# A nanobody at the surface of a thioredoxin

We began with a nanobody modelled against a thioredoxin from Thioalkalivibrio.

The target sequence was: MSQSSSADKPGASGDLPALDAGGFHHRLQEVPGAAVVLFTRRGCSACHAMGDALRRWQVEGDAPALFCVDAEVDTALVREFEVFHLPALFVFVDGEYHGPLQTPPRVPLLRQALQARLRLPPEEAP

The starting nanobody was: QVQLVQSGGGLVQAGGSLRLSCAASVRPISTLSIGWYRQAPGKQRELVADINKEGRTKYADSGKGRFTISRDNAKNTVYLQMNRLKPEDTAVYYCHALDFSGNPLSAWGQGTQVTVSS

The two are predicted to dock like this:
Amino acid sequence: MSQSSSADKPGASGDLPALDAGGFHHRLQEVPGAAVVLFTRRGCSACHAMGDALRRWQVEGDAPALFCVDAEVDTALVREFEVFHLPALFVFVDGEYHGPLQTPPRVPLLRQALQARLRLPPEEAP
Amino acid sequence: QVQLVQSGGGLVQAGGSLRLSCAASVRPISTLSIGWYRQAPGKQRELVADINKEGRTKYADSGKGRFTISRDNAKNTVYLQMNRLKPEDTAVYYCHALDFSGNPLSAWGQGTQVTVSS
């Protein structure tokens, strides 16, 4: 069980690792500290803009662990987190749900939003 | 816009089976992801099963191995087959349609009571 989920699949170029419904919670429990998960789909320009911003954040070197979920494929996760609009970003800390991020797709704003979210207590998962 | 009409349900003894139906109108069921939820008195609604547009299924641990979600495109209907029912499965069950192509779509069925007696 744990061994088969340890390798992330390569994503697109710039490569946020993809999570699927089967491995989501187990994989995040392996990430110490903050992780940010992007719910996204193909054909969504706002989603692509957010993905691009997250990849730029990785290049700047102070990004949290970053992952993506294909909302058209992993609809069980979409339902679990009540994702009714895309893109959606959620923060996890030490594998536990911490809360959503609401931010334009720009690295300075992403950094600021994460810092603000981390200063708040964790919310109940939806 | 989509309408979901549920049927099935009722009272059954522990160990029994029921099949719930969720029939869609206006839209082909093949263009939708369908989830089944349940809500017991005094508890939060919880996801039980999901089927995506490609037919891939996922189940909550509470019903895994006992519940099966399936889709019949010809009847425009999604089913939840529930076997080896327990009193803990007593709840109102809802189907939910979801689609992100074009304008986002989220629609609920009217709910179906399932009561499992010991």

All structures and effects here were computed rather than measured, with each outcome coming from a comparison of predicted interfaces. Numbering is sequential along each chain and follows no antibody scheme.

The nanobody sat over the target helix bearing Thr75, Ala76, Val78 and Arg79. Binder residues Ser33, Asp50, His96 and Leu98 gathered around Arg79, joined by Tyr37 and Leu47 from the framework. In the flanking target loops, Glu72 paired with binder Lys53, while Ala71, Phe84 and Leu86 lay against binder Phe100.

## CDR1, CDR2 and CDR3 around the helix

The first mutant was D50N. In the parent sequence, meaning the best design so far, Asp50 of CDR2 formed a salt bridge with target Arg79 and hydrogen bonds to Thr75 and the Ala76 backbone. Predicted affinity decreased sharply. The nanobody could no longer be placed reliably, and since asparagine is about the size of aspartate, the missing charge was the likely cause.

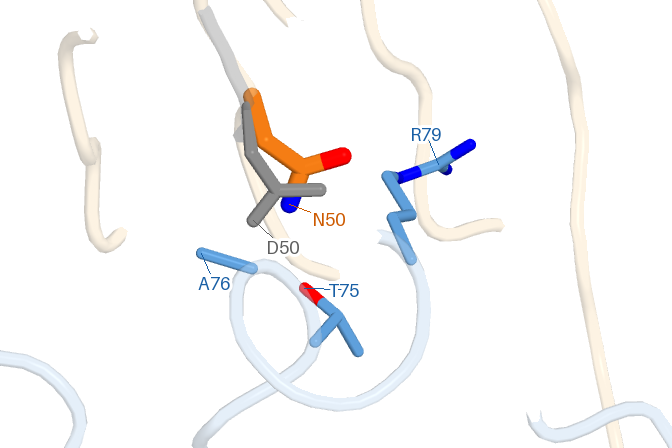
D50N is overlaid on the parent's pose, with the old side chain in gray, the new one in orange, and target Thr75, Ala76 and Arg79 in blue. Here and below, any dashes link polar atoms that lie close in one sampled model; the text counts only contacts that most of the models share.

Next came S33G+K53H. Ser33 in CDR1 had hydrogen-bonded to target Thr75 and Arg79, and Lys53 had made the salt bridge with Glu72. This mutant was predicted to bind far worse, and its position was uncertain. Glycine has no hydroxyl and histidine is mostly uncharged, so either replacement could have been responsible.

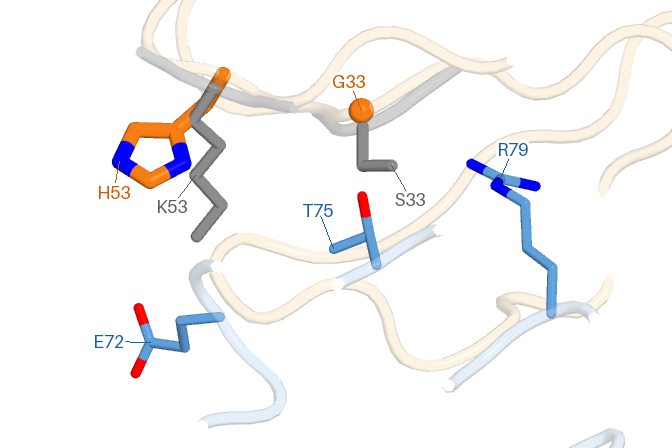
S33G+K53H is laid onto the parent's pose beside target Glu72, Thr75 and Arg79.

S33D+F100I changed the same serine along with Phe100 in CDR3, whose ring rested on target Ala71, Val78, Phe84 and Leu86. The result was a large predicted loss, with no dependable arrangement of the chains. Aspartate may have crowded the serine's site, and isoleucine may have covered less of the nonpolar patch.

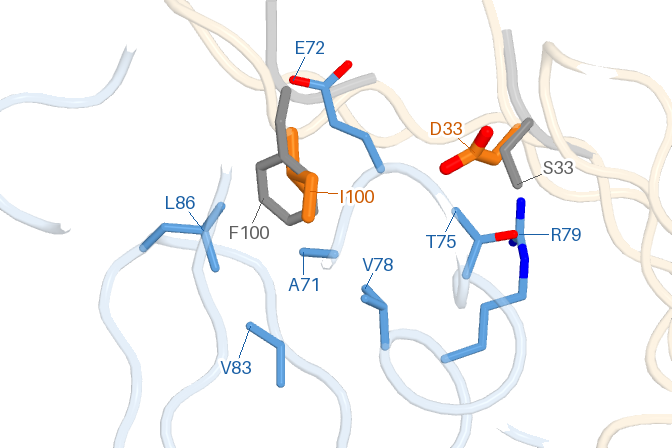
S33D+F100I is superimposed on the parent's pose, with target residues including Ala71, Thr75, Val78, Arg79 and Leu86.

With K53N, only the lysine paired with target Glu72 changed. The mutant was predicted to bind worse. Asn53 only grazed the glutamate, which suggested that a short, neutral side chain could not stand in for a long, positive one.

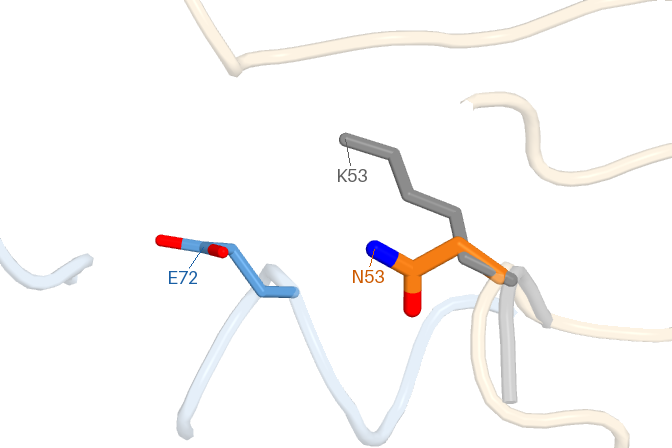
K53N is shown next to target Glu72.

N52R replaced an asparagine that hydrogen-bonded to the backbone of target Val73 and leaned on Thr75. Predicted affinity stayed about the same, and the replacement was not kept. The nanobody shifted, with Arg52 lying against Thr75 and Ala76. Binder Ser33 lost its contacts with Thr75, while binder Tyr37 traded its packing on Arg79 for a hydrogen bond and reached Phe84. These changes may have roughly cancelled.

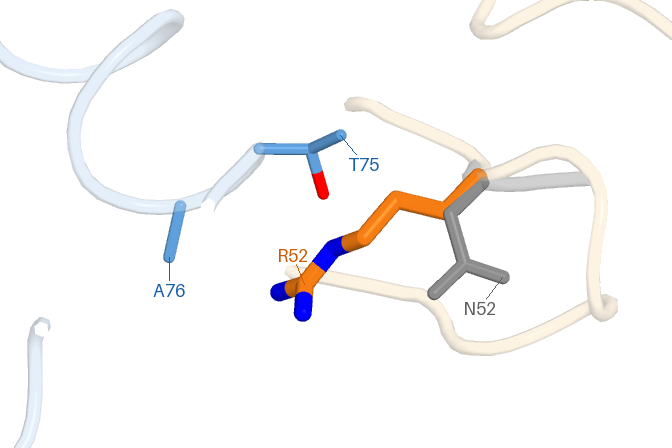
N52R appears with target Thr75 and Ala76, the parent nanobody laid onto the mutant's pose.

In CDR3, P104S replaced a proline that just brushed target Phe84. There was essentially no predicted change, so the proline stayed. Ser104 found no lasting partner, and binder Leu98 lost its contact with Phe84. Apparently neither small residue contributed much at position 104.

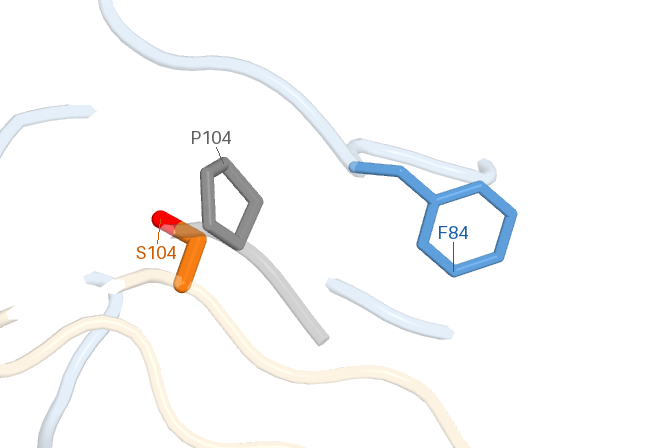
P104S is shown near target Phe84.

## The binder residues surrounding target Arg79

D50E lengthened the acid that contacted target Thr75, Ala76 and Arg79 by one carbon. Predicted affinity decreased steeply, and no trustworthy complex emerged. Because glutamate keeps the charge, this site seemed to depend on the reach of the side chain as well.

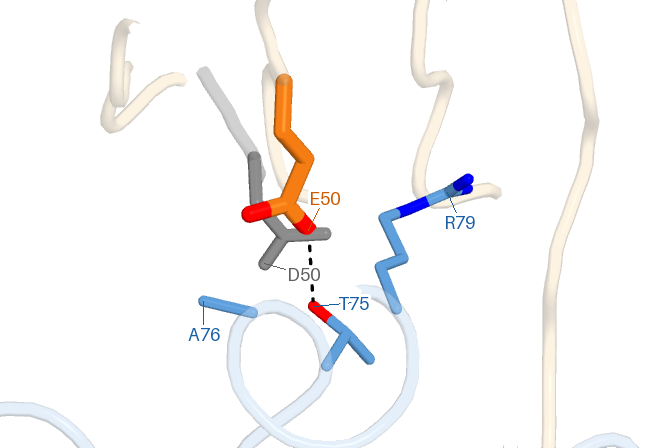
D50E is drawn with target Thr75, Ala76 and Arg79.

E54Y+H96E altered two loops. Glu54 in CDR2 had only skimmed target Glu72, while His96 in CDR3 had hydrogen-bonded to Arg79 and rested against Phe84. The pair was predicted to bind better and became the parent sequence.

Tyr54 now lay against target Glu72 and Val73, and Glu96 formed a salt bridge with Arg79 while retaining a backbone hydrogen bond to it. Binder Asp50 kept its own salt bridge but lost its packing against Arg79, and binder Leu98 left Phe84. A second acid beside the arginine could have helped, as could swapping a negative charge near Glu72 for an aromatic ring. Neither replacement was tried alone.

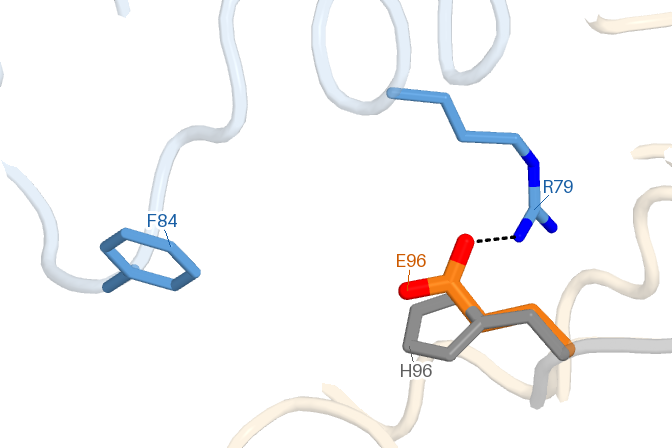
The H96E replacement is shown with target Arg79 and Phe84.

On this new parent, S33D changed just the serine that hydrogen-bonded to target Thr75 and Arg79. A large predicted loss followed, and the nanobody had no well-defined position. An acid near an arginine might sound attractive, but with Asp50 and Glu96 already there, this spot probably suited a small, neutral hydroxyl.

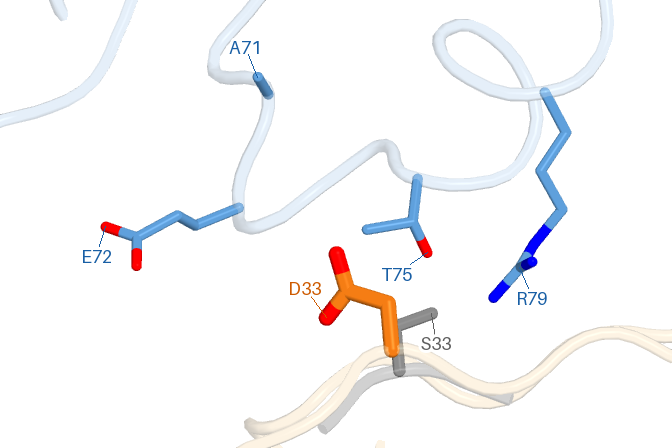
S33D is overlaid on the parent's pose among target Ala71, Glu72, Thr75 and Arg79.

D50R reversed the charge of the aspartate that touched target Thr75 and Ala76 and paired with Arg79. It was predicted to bind much worse, leaving no credible docking. A bulky cation would plausibly repel Arg79. Taken with the asparagine and glutamate mutants, this pointed to a need for both negative charge and short length.

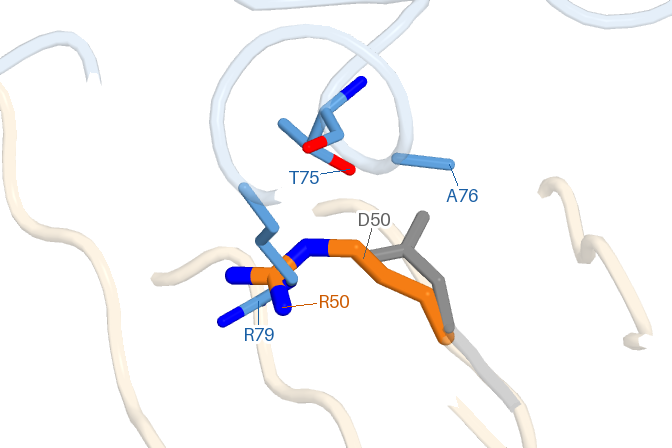
D50R is placed on the parent's pose with target Thr75, Ala76 and Arg79.

L98E put an acid where a CDR3 leucine had nestled against target Thr75, Val78 and Arg79. Predicted affinity decreased greatly, and the model was too uncertain to show new contacts. The leucine probably covered nonpolar parts of the helix, where burying a charge would be costly even with an arginine nearby.

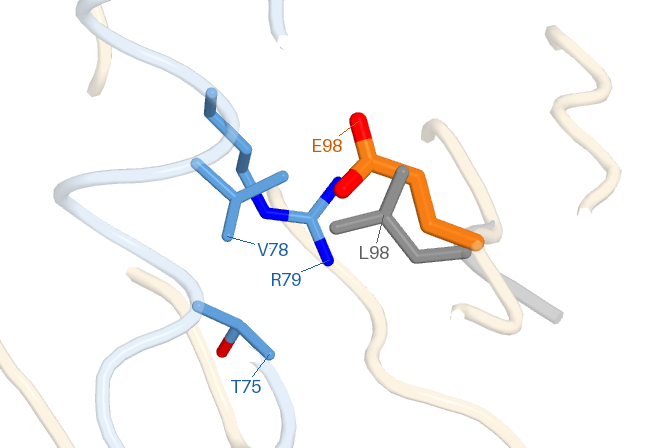
L98E is laid onto the parent's pose against target Thr75, Val78 and Arg79.

I34L exchanged a CDR1 isoleucine, in only marginal contact with target Arg79, for its isomer. The predicted loss was large, and the complex could not be modelled with any certainty. The contacts did not explain this. This position usually points into a nanobody's core, so different branching might have displaced the neighbouring Ser33.

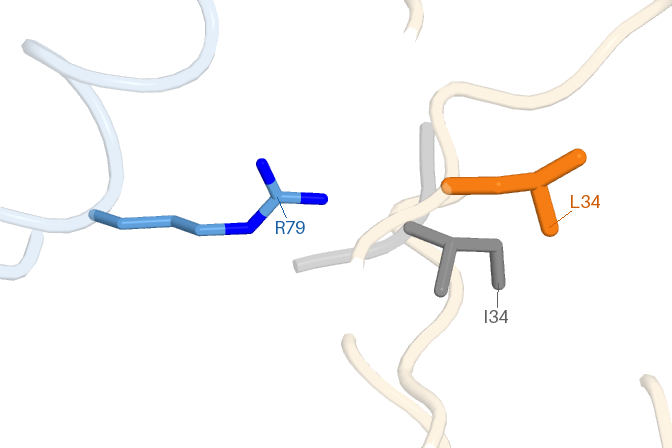
I34L is shown with target Arg79.

## Across the site, from target Ala21 to Phe84

I51F+L105Y introduced two aromatic rings. Ile51 in CDR2 had scarcely met target Thr75, and Leu105 in CDR3 had rested on Phe84. The mutant was predicted to bind far worse. Neither new residue held a consistent target contact, and binder Asn52 lost its packing against Val73. Losing the leucine's contact or straining CDR2 with a bulkier residue could each have contributed.

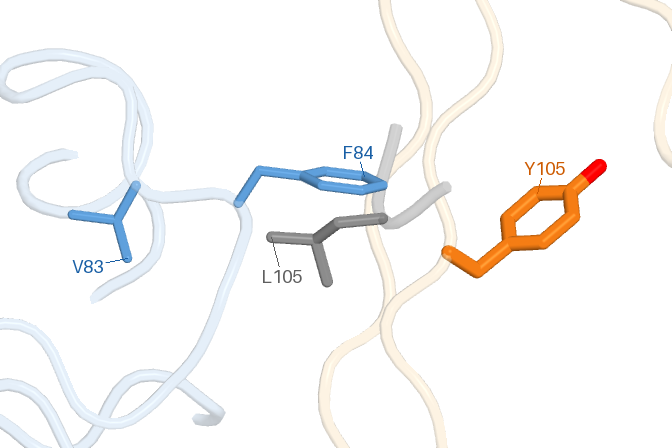
The L105Y replacement is drawn beside target Val83 and Phe84.

K58V shortened a CDR2 side chain that lay against target Ala21 and Ala76. Predicted affinity increased, and Val58 joined Tyr54 and Glu96 in the parent sequence. The valine touched the same alanines, so the contacts alone gave no explanation. A compact nonpolar residue may simply have suited their methyl groups better than a flexible, charged one.

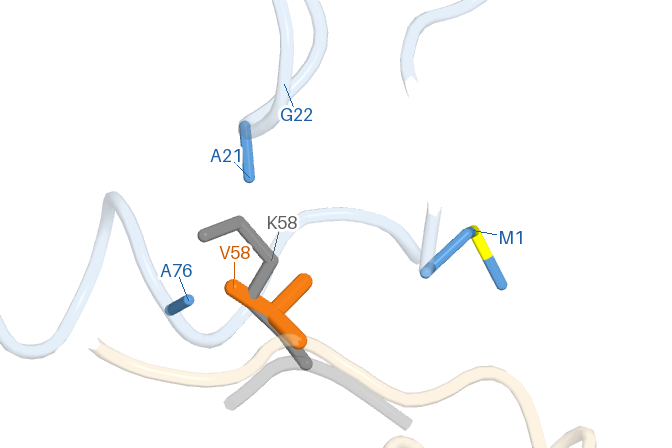
K58V is shown with target Met1, Ala21, Gly22 and Ala76.

S33A+L98F changed the serine that hydrogen-bonded to target Thr75 and Arg79, together with the leucine lying on Val78 and Arg79. Predicted affinity decreased sharply, and the nanobody's placement became unreliable. Alanine lacks the serine's hydroxyl, and phenylalanine may have been too bulky against the helix, but their effects could not be separated.

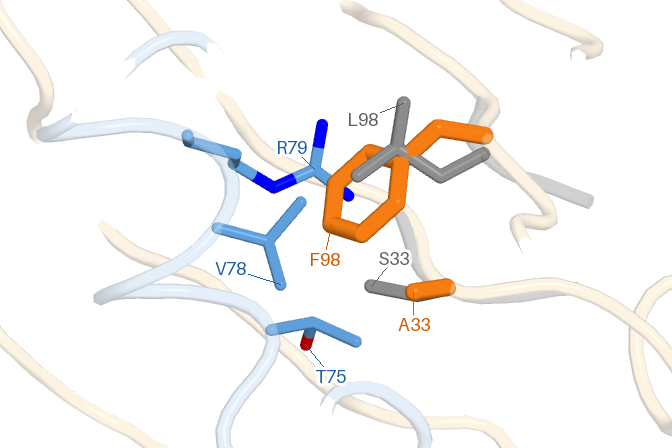
S33A+L98F is overlaid on the parent's pose with target Thr75, Val78 and Arg79.

P104L replaced the CDR3 proline, which in this parent sat against target Leu86. It brought a predicted gain and was kept. Leu104 settled onto target Val83 and Phe84. Elsewhere in the loop, Leu98 gained contact with target Thr75, Phe100 met target Arg41, and Asn103 made a backbone hydrogen bond to that arginine. Serine had made little predicted difference here in an earlier parent, so the larger nonpolar side chain probably mattered more than the removal of proline.

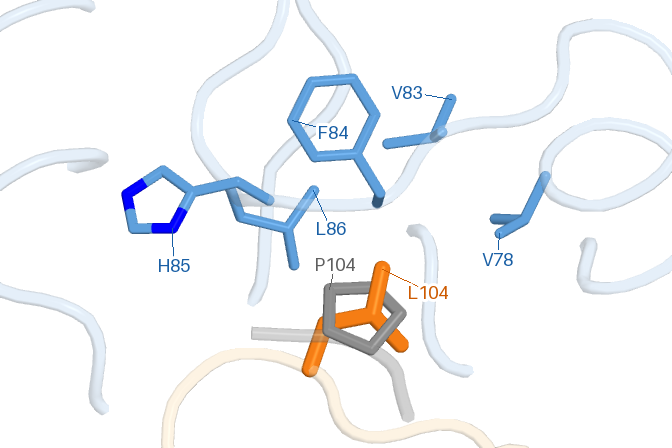
P104L is shown with target Val78, Val83, Phe84, His85 and Leu86.

## The whole interface

The best design carried E54Y+K58V+H96E+P104L. It was predicted to bind far better than the starting nanobody, and its interface was modelled with confidence.

Its sequence was: QVQLVQSGGGLVQAGGSLRLSCAASVRPISTLSIGWYRQAPGKQRELVADINKYGRTVYADSGKGRFTISRDNAKNTVYLQMNRLKPEDTAVYYCEALDFSGNLLSAWGQGTQVTVSS

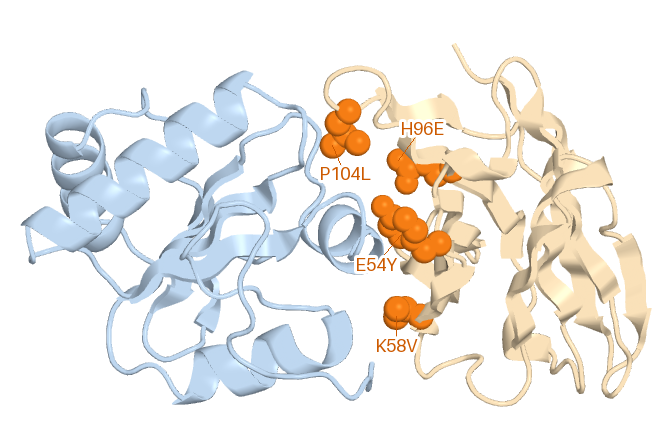
The final complex is shown with the target in pale blue, the nanobody in pale orange, and the side chains of E54Y+K58V+H96E+P104L as orange spheres.

The predictions favored a binder built around target Thr75 and Arg79, with a short acid at binder position 50, a small hydroxyl at 33 and an aliphatic side chain at 98. Glu96 added a second salt bridge to Arg79, although its predicted gain was seen only together with Tyr54. At the edges, the models preferred a positive residue at 53 facing target Glu72, a compact nonpolar one at 58 against Ala76, and a larger nonpolar one at 104 over Val83 and Phe84. Binder Phe100 also made broad contact, but was never replaced alone.

The predictions argued against changing the length or charge of Asp50, placing acids at 33 or 98, or exchanging Ile34 even for leucine. Being close to target Arg79 was not enough to make an acid favorable, as the side chain apparently also had to fit its site.